# Mutating a nanobody against Roseburia acylphosphatase

Target, acylphosphatase from Roseburia: MEIRQHLNVYGRVQGVGFRYRAKRMADALELTGTVRNMEDGSVELEVQGDDRLIEEYIDRLCHSSYIFVSRIERCDREPVSEQDFRILDYY

Starting nanobody (VHH): QVQLVESGGALVQPGGSLRLSCAASGFTVRDATLRWYRQAPGKEREWVAGMLLLSGTPSYEDSVKGRFTISRDDARNTVYLQMNSLKPEDTAVYYCNVIGTRMYWGQGTQVTVSS

In silico complex, binder last:
Amino acid sequence: MEIRQHLNVYGRVQGVGFRYRAKRMADALELTGTVRNMEDGSVELEVQGDDRLIEEYIDRLCHSSYIFVSRIERCDREPVSEQDFRILDYY
Amino acid sequence: QVQLVESGGALVQPGGSLRLSCAASGFTVRDATLRWYRQAPGKEREWVAGMLLLSGTPSYEDSVKGRFTISRDDARNTVYLQMNSLKPEDTAVYYCNVIGTRMYWGQGTQVTVSS
């Protein structure tokens, strides 16, 4: 089933290649959405696609010795029309 | 109610073996990914091992590859970490973890490797 989720991701997640990993894994699983760093040191993720592939995506993001995800907060969003997964860089 | 209970931590000599257990309740381990983390004194918690949900493929942090094995027993609703060839640097509190609407952690089990 196609769904969209919003995730706030906390831990050692900025300056460690997390956004690049998030895009690589999303592209590999044909998921769309966005990722960006937040001022509080967390990462904001929106991901859309098949609900089972979104669970696999989160697993893949967490299986890293270099990136440490200590806390995730997730909730549903309404799906939107979009074609890719994009890194939203500020500056 | 999601609950994770780790057990099996002990004091062991270098080169020894231990098997850690993570007993789960409030969900079925077949339908979720339990993963192992550890936190050594004065260090950040780090990922050790996990299985991908769809494929069931195990993955490991580089320093434990070949020494640690993650496995799942669906009948007991439990995930294991078999730890062989233990080294002093494996000394840590070991946690299991699952992600639902948020991350859930167990209380941890202490592994101490010293001569």
């Amino acid at each position: 089933m196609e769904i969209r989720q919003h995730l706030n991701v906390y831990g050692r997640v900025q300056g460690v290649g997390f956004r690049y990993r998030a895009k690589r894994m999303a592209d590999a699983l044909e998921l769309t959405g966005t990722v960006r760093n937040m001022e509080d040191g967390s990462v904001e993720l929106e991901v859309q696609g098949d609900d089972r592939l979104i669970e696999e995506y989160i697993d893949r993001l967490c299986h890293s010795s270099y990136i440490f995800v200590s806390r995730i907060e997730r909730c549903d969003r309404e799906p939107v029309s979009e074609q890719d997964f994009r890194i939203l860089d500020y500056y | 109610q999601v609950q994770l209970v780790e057990s099996g931590g002990a004091l062991v000599q270098p080169g020894g073996s231990l098997r850690l257990s993570c007993a789960a309740s409030g969900f079925t381990v077949r339908d979720a990914t339990l993963r192992w983390y550890r936190q050594a004194p004065g260090k950040e918690r780090e990922w050790v091992a996990g299985m991908l949900l769809l494929s069931g493929t195990p993955s490991y942090e580089d320093s434990v590859k070949g020494r640690f094995t993650i496995s799942r027993d669906d009948a007991r609703n439990t995930v294991y970490l078999q730890m062989n060839s233990l080294k002093p640097e494996d000394t840590a509190v070991y946690y299991c973890n699952v992600i639902g609407t948020r991350m859930y952690w167990g209380q941890g089990t202490q592994v101490t490797v010293s001569s």

The target site combines a largely acidic helical surface, including Glu55, Glu56, Asp59, Cys62 and His63, with a strand region running from Phe68 to Asp76. Numbering is sequential along each chain, rather than by an antibody scheme.

All structures and outcomes here are computed, and none has been tested experimentally. Each candidate mutates the binder and is compared with the baseline, the best design so far.

## Thr33Asp/Gly50Phe/Leu53Ile

Q: Thr33 in CDR1 hydrogen-bonds to target Asp59. In CDR2, Gly50 grazes target His63, and Leu53 makes backbone hydrogen bonds to target Glu56 and Asp59. How does Thr33Asp/Gly50Phe/Leu53Ile fare?

A: The candidate is predicted to bind far worse, with no reliable pose. Repulsion between the new aspartate and the acidic helix is plausible, but the three mutations cannot be separated.

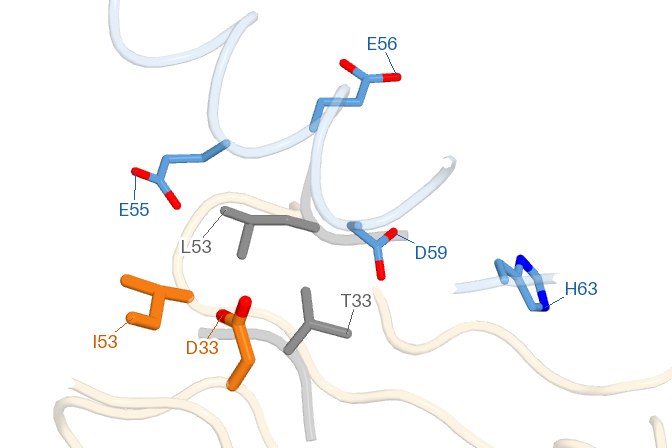
Thr33Asp and Leu53Ile near target Glu56 and Asp59, with old side chains gray, new ones orange and target residues blue. Dashes in these pictures mark polar contacts in a single prediction; a bond that most other predictions lack is treated as absent in the text.

## Met51Glu/Ser59Ala/Ile99Tyr

Q: In CDR2, Met51 brushes target Asp59 and His63, and Ser59 hydrogen-bonds to that histidine. Ile99 in CDR3 lightly touches target Ile58, Cys62, Ile72 and Arg74. What follows from Met51Glu/Ser59Ala/Ile99Tyr?

A: The combination is predicted to be very damaging, and its placement is uncertain. Added negative charge, a missing hydroxyl and a bulky ring could each contribute.

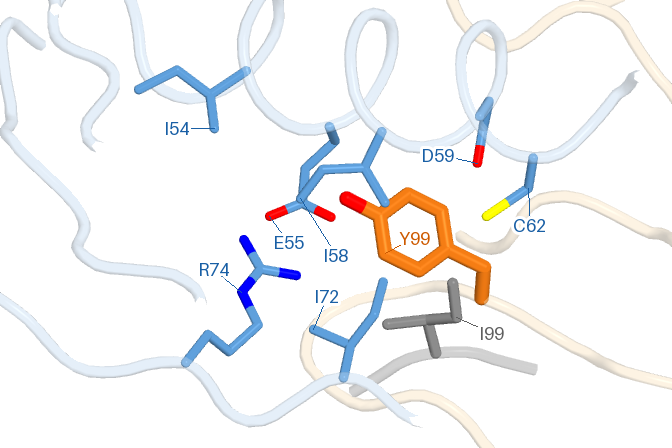
Ile99Tyr laid onto the baseline pose, near target Ile58, Cys62, Ile72 and Arg74.

## Thr101Val

Q: Thr101 in CDR3 forms a backbone-to-backbone hydrogen bond with target Arg74. What does Thr101Val do?

A: It is predicted to be tolerated, with about the same result as the baseline, which stays. Valine keeps that bond, suggesting the hydroxyl is dispensable. Elsewhere, the backbone hydrogen bonds from binder Leu54 to target Glu56 and from binder Gly100 to target Arg74 disappear.

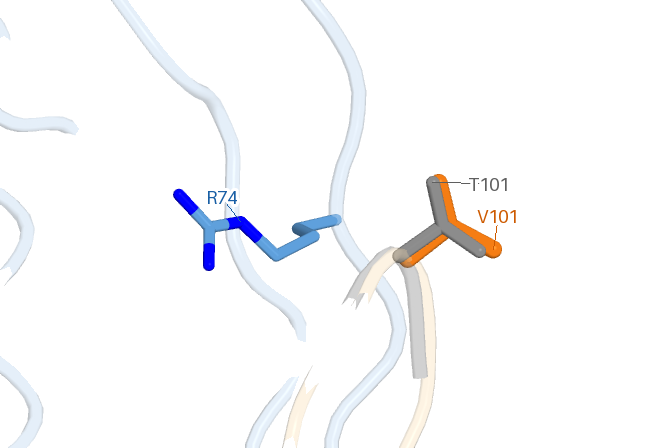
Thr101Val beside target Arg74.

## Arg35Phe

Q: Arg35 in CDR1 forms a salt bridge with target Asp59, rests against Cys62 and hydrogen-bonds to His63. What happens with Arg35Phe?

A: Predicted binding is far worse, and no dependable pose emerges. Phenylalanine offers neither charge nor side-chain hydrogen bonds, so losing these polar contacts is the likely cause.

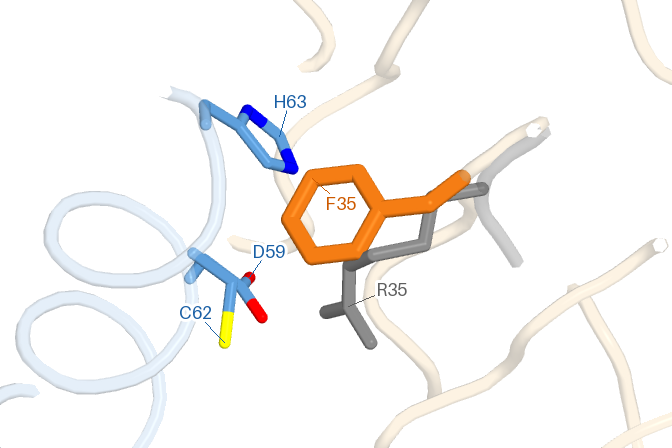
Arg35Phe laid onto the baseline pose, near target Asp59, Cys62 and His63.

## Leu52Val/Gly100Thr/Arg102Pro

Q: Leu52 in CDR2 lies against target Glu56. In CDR3, Gly100 makes a backbone hydrogen bond to target Arg74, and Arg102 skims target Ile72. How does Leu52Val/Gly100Thr/Arg102Pro compare?

A: The set is predicted to be severely damaging, leaving the pose unresolved. Replacing glycine and introducing proline both restrict the backbone, which may distort CDR3, though the shorter side chain at 52 could also matter.

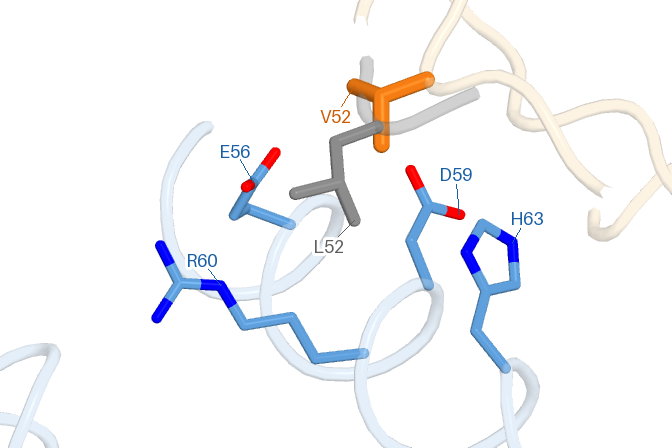
Leu52Val laid onto the baseline pose, near target Glu56, Asp59, Arg60 and His63.

## Met103Glu

Q: Met103 in CDR3 lies along target Val69, Ser70, Arg71 and Ile72. What is the effect of Met103Glu?

A: This candidate is predicted to bind much worse and has no trustworthy pose. The strand surface probably suits methionine's long nonpolar chain, whereas a carboxylate is costly to shield from water, even near an arginine.

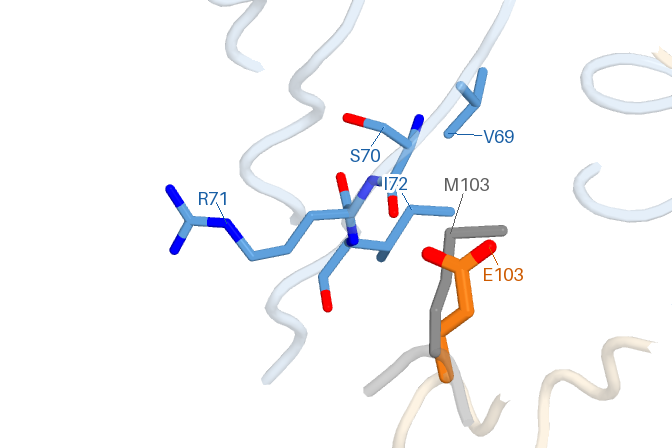
Met103Glu laid onto the baseline pose, along target Val69 to Ile72.

## Gly50Ala

Q: Binder Gly50 makes only faint contact with target His63. How does adding a methyl group through Gly50Ala turn out?

A: It is predicted to be damaging, and the placement becomes uncertain. The faint contact does not explain this. There may be little room for a side chain, or the nanobody may need glycine's flexibility here.

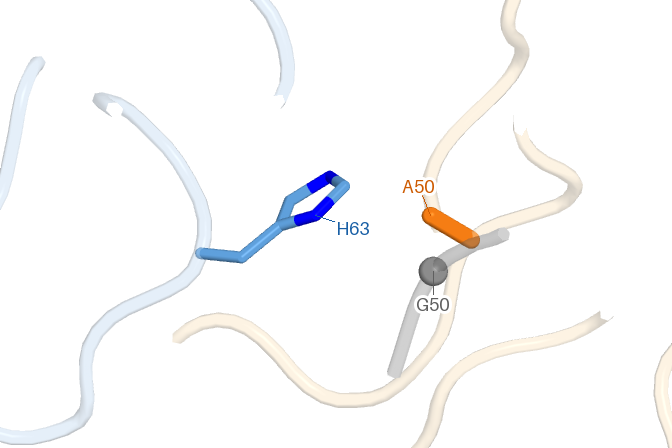
Gly50Ala beside target His63.

## Gly50Phe/Leu52Pro/Leu54Glu

Q: Binder Gly50 sits near target His63, and Leu52 against target Glu56. Leu54, also in CDR2, contacts target Arg52 and Glu56, with a backbone hydrogen bond to the latter. What does Gly50Phe/Leu52Pro/Leu54Glu bring?

A: Binding is predicted to be worse, without a settled pose. Losing Gly50 might suffice, but proline could also reshape the loop, and glutamate adds charge near an acidic surface.

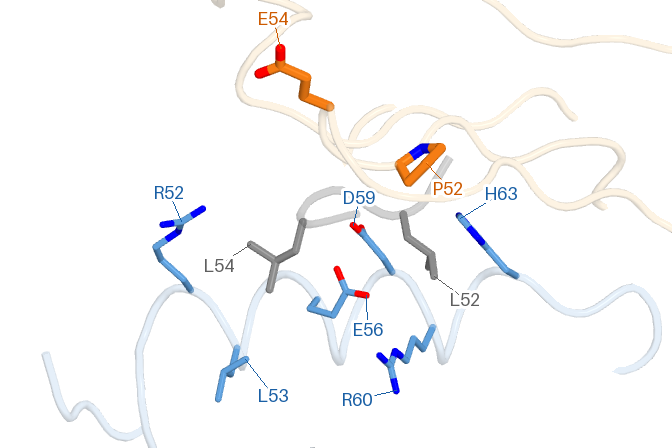
Leu54Glu and Leu52Pro laid onto the baseline pose, near target Arg52, Glu56 and Asp59.

## Gly50Leu/Leu54Met/Ser59Ile

Q: Binder Gly50 and Ser59 both meet target His63, the serine through a hydrogen bond, while Leu54 leans on target Arg52 and Glu56. How does Gly50Leu/Leu54Met/Ser59Ile do?

A: The trio is predicted to be highly damaging, with no reliable placement. Crowding at 50 and loss of the serine hydroxyl are possible reasons, though no mutation is isolated.

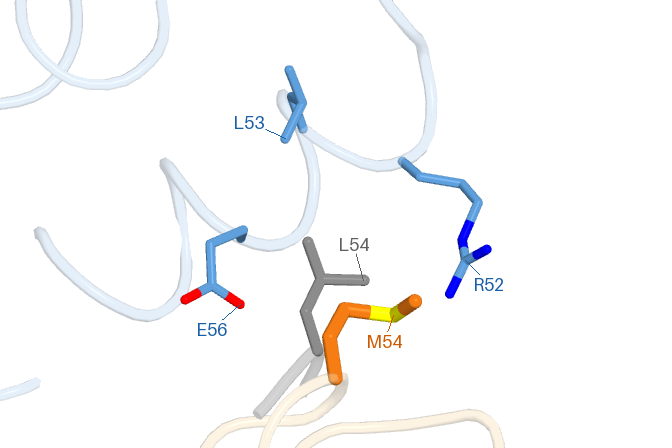
Leu54Met laid onto the baseline pose, near target Arg52, Leu53 and Glu56.

## Arg35Asp

Q: Binder Arg35 pairs with target Asp59 and also contacts Cys62 and His63. What comes of reversing its charge with Arg35Asp?

A: The candidate is predicted to bind far worse, and its pose is undetermined. Like phenylalanine, aspartate cannot form the salt bridge, and it probably repels target Asp59 as well.

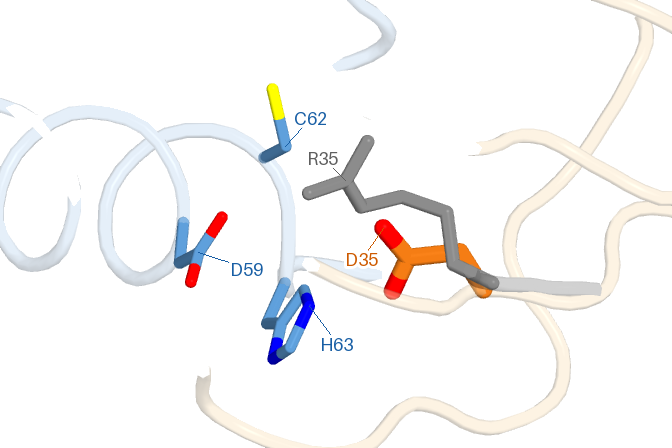
Arg35Asp laid onto the baseline pose, near target Asp59, Cys62 and His63.

## Gly50Tyr/Leu52Asn/Leu53Arg

Q: Binder Gly50 grazes target His63, Leu52 touches target Glu56, and Leu53 makes backbone hydrogen bonds to target Glu56 and Asp59. What is the outcome of Gly50Tyr/Leu52Asn/Leu53Arg?

A: Together they are predicted to be damaging, and no clear pose results. Arginine might complement the acidic helix, but any benefit could be masked by the other mutations, especially the loss of Gly50.

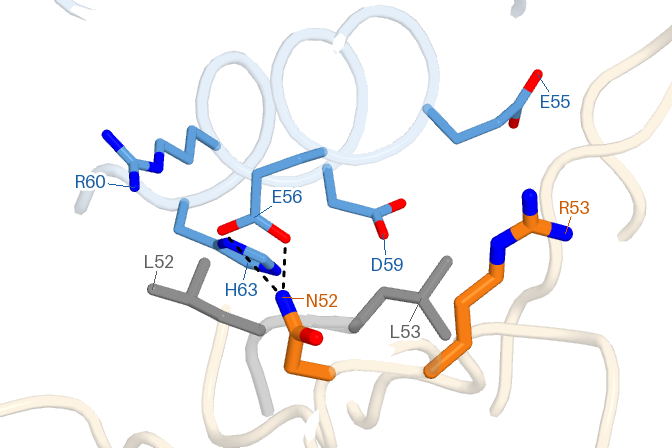
Leu53Arg and Leu52Asn near target Glu55, Glu56 and Asp59.

## Ile99Asn

Q: Binder Ile99 only brushes target Ile58, Cys62, Ile72 and Arg74. What does Ile99Asn change?

A: Predicted binding gets worse, and the pose is no longer dependable. This patch is mostly nonpolar, so a polar amide may be a poor match even where contact is light.

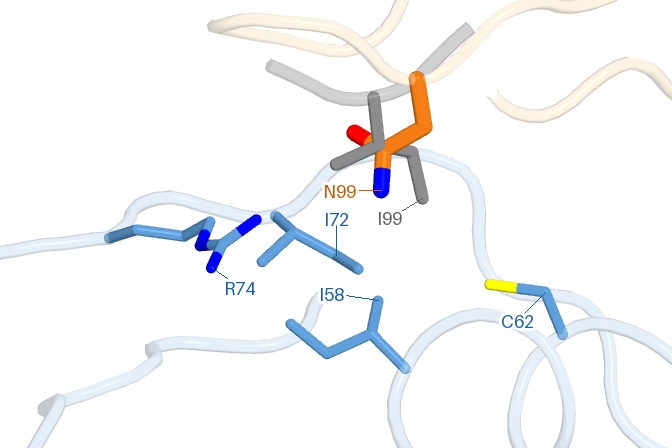
Ile99Asn near target Ile58, Cys62, Ile72 and Arg74.

## Ser59Gln

Q: Binder Ser59 hydrogen-bonds to target His63. How does the longer side chain of Ser59Gln fare?

A: It is predicted to be advantageous and becomes the baseline. Glutamine keeps the hydrogen bond and also rests against the histidine, so its extra reach probably adds useful contact.

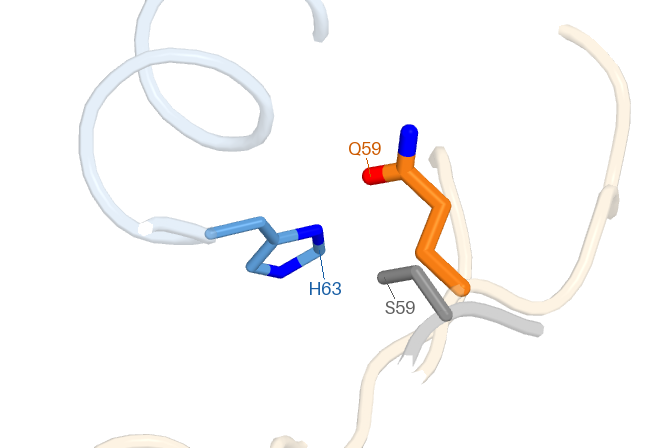
Ser59Gln beside target His63.

## Met103Val

Q: Binder Met103 covers target Val69 through Ile72. What happens when Met103Val keeps the position nonpolar but shortens it?

A: The candidate is predicted to bind far worse. Valine still touches target Ser70, Arg71 and Ile72, but not Val69. Binder Thr101 loses its backbone bond to target Arg74, while binder Arg35 gains packing against target His63. Together with the glutamate result, this suggests that shape matters here as well as nonpolar character.

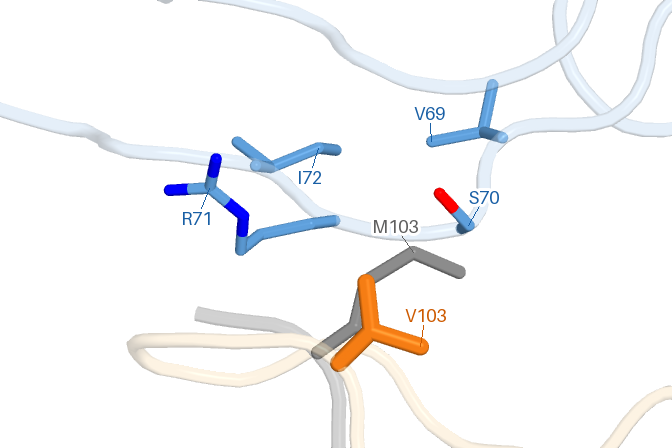
Met103Val along target Val69 to Ile72.

## Arg35Phe with Gln59

Q: Binder Arg35 still contacts target Asp59, Cys62 and His63. How does Arg35Phe fare on the baseline carrying Gln59?

A: Again it is predicted to be very damaging, with no credible pose. The glutamine apparently cannot compensate for the lost arginine.

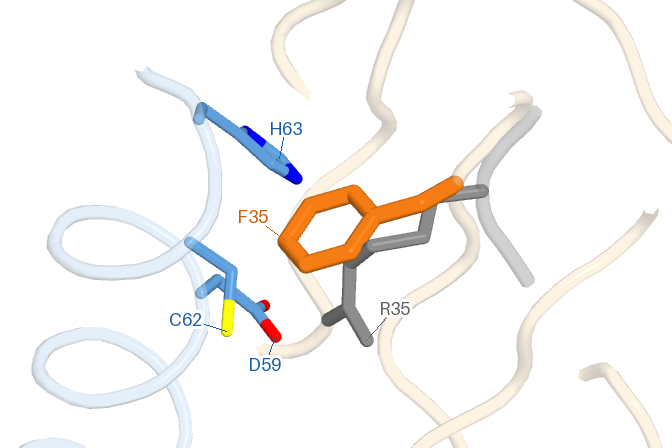
Arg35Phe laid onto the baseline pose, beside target Asp59, Cys62 and His63.

## Pro58Leu/Ile99Leu/Thr101Arg

Q: Pro58 in CDR2 has no steady target contact. Binder Ile99 skims the patch around target Ile72, and Thr101 bonds to the backbone of target Arg74. What does Pro58Leu/Ile99Leu/Thr101Arg do?

A: This candidate is predicted to bind better, and all three mutations join the baseline. Leu58 makes no steady contact either, but Leu99 packs against target Ile72. Arg101 keeps the backbone bond and adds a salt bridge to target Asp76. Both new contacts plausibly help, though neither is tested alone.

The pose also shifts. Binder Tyr37 gains a hydrogen bond to the backbone of target Cys62 and loses its packing on Phe68. Binder Trp47 gains a hydrogen bond to target His63, and binder Leu54 reaches target Asp51. The hydrogen bonds from binder Thr33 to target Asp59 and from binder Arg35 to target His63 are lost.

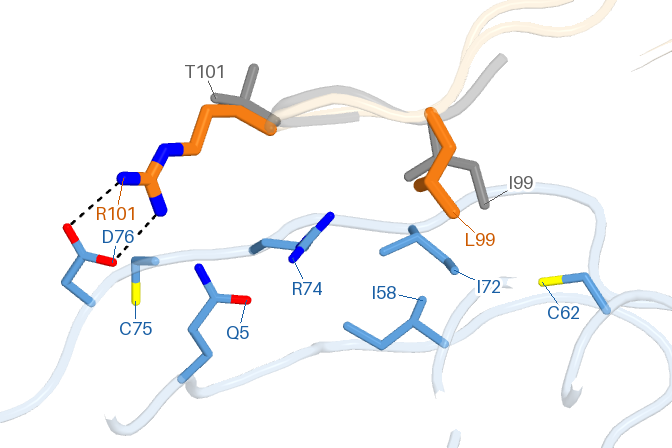
Thr101Arg and Ile99Leu near target Ile72, Arg74 and Asp76.

## Leu53Asn/Thr57Val/Gln59Ser

Q: In the shifted pose, binder Leu53 lies against target Glu55, Thr57 has no steady contact, and Gln59 only grazes target Asp59, Arg60 and His63. How does Leu53Asn/Thr57Val/Gln59Ser compare?

A: The combination is predicted to be advantageous and becomes the baseline. Asn53 stays against target Glu55, Val57 has no steady contact, and Ser59 brushes target Asp59 and His63. Binder Leu99 gains packing on target Arg74, while binder Thr33 loses its packing on target Asp59. These contacts do not clearly explain the gain. Glutamine's earlier benefit may have depended on the earlier pose.

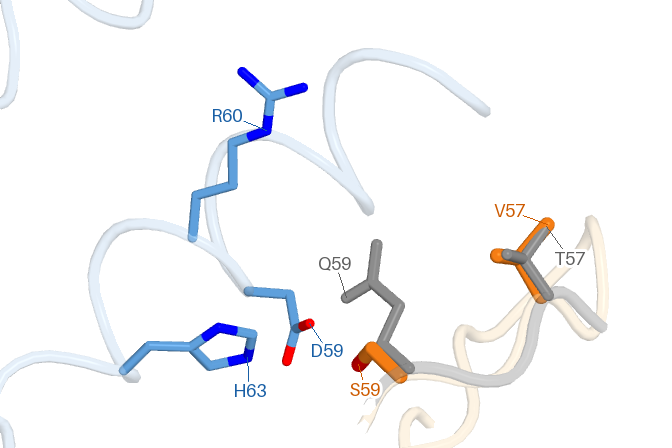
Gln59Ser and Thr57Val with target Asp59, Arg60 and His63.

## The final design

The best design overall carries Leu53Asn/Thr57Val/Pro58Leu/Ile99Leu/Thr101Arg, with position 59 back to serine. It is predicted to bind far better than the starting nanobody, and its interface is modelled with confidence.

Final sequence: QVQLVESGGALVQPGGSLRLSCAASGFTVRDATLRWYRQAPGKEREWVAGMLNLSGVLSYEDSVKGRFTISRDDARNTVYLQMNSLKPEDTAVYYCNVLGRRMYWGQGTQVTVSS

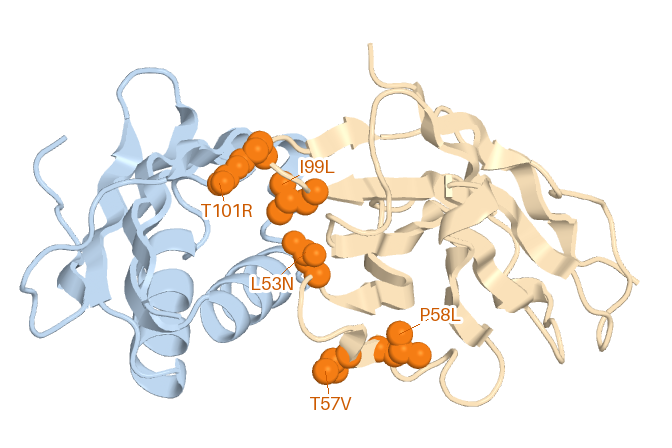
The final complex, with the target pale blue, the binder pale orange and side chains that differ from the start as orange spheres.

## What this target wants from a binder

On the helix, the predictions favor binder Arg35, whose long, positive side chain pairs with target Asp59. They also favor glycine at 50, where even alanine is damaging. Binder Leu52, Asn53 and Leu54 cover the helix from target Asp51 to Asp59, although their individual contributions are not isolated.

Along the strand, the predictions favor methionine at binder 103 and an aliphatic residue at 99, both against target Ile72. Binder Gly100 and Arg101 make backbone hydrogen bonds to target Arg74. Position 101 accepts varied side chains, and arginine there also reaches target Asp76.

The binder's framework, never mutated here, completes the modelled interface. Tyr37, Arg45 and Trp105 surround target Phe68, Trp47 meets target His63, and Glu44 pairs with target Arg12.

The predictions argue against removing the positive charge at binder 35, adding a side chain at 50, placing a polar amide at 99, or using a charged or short, branched residue at 103.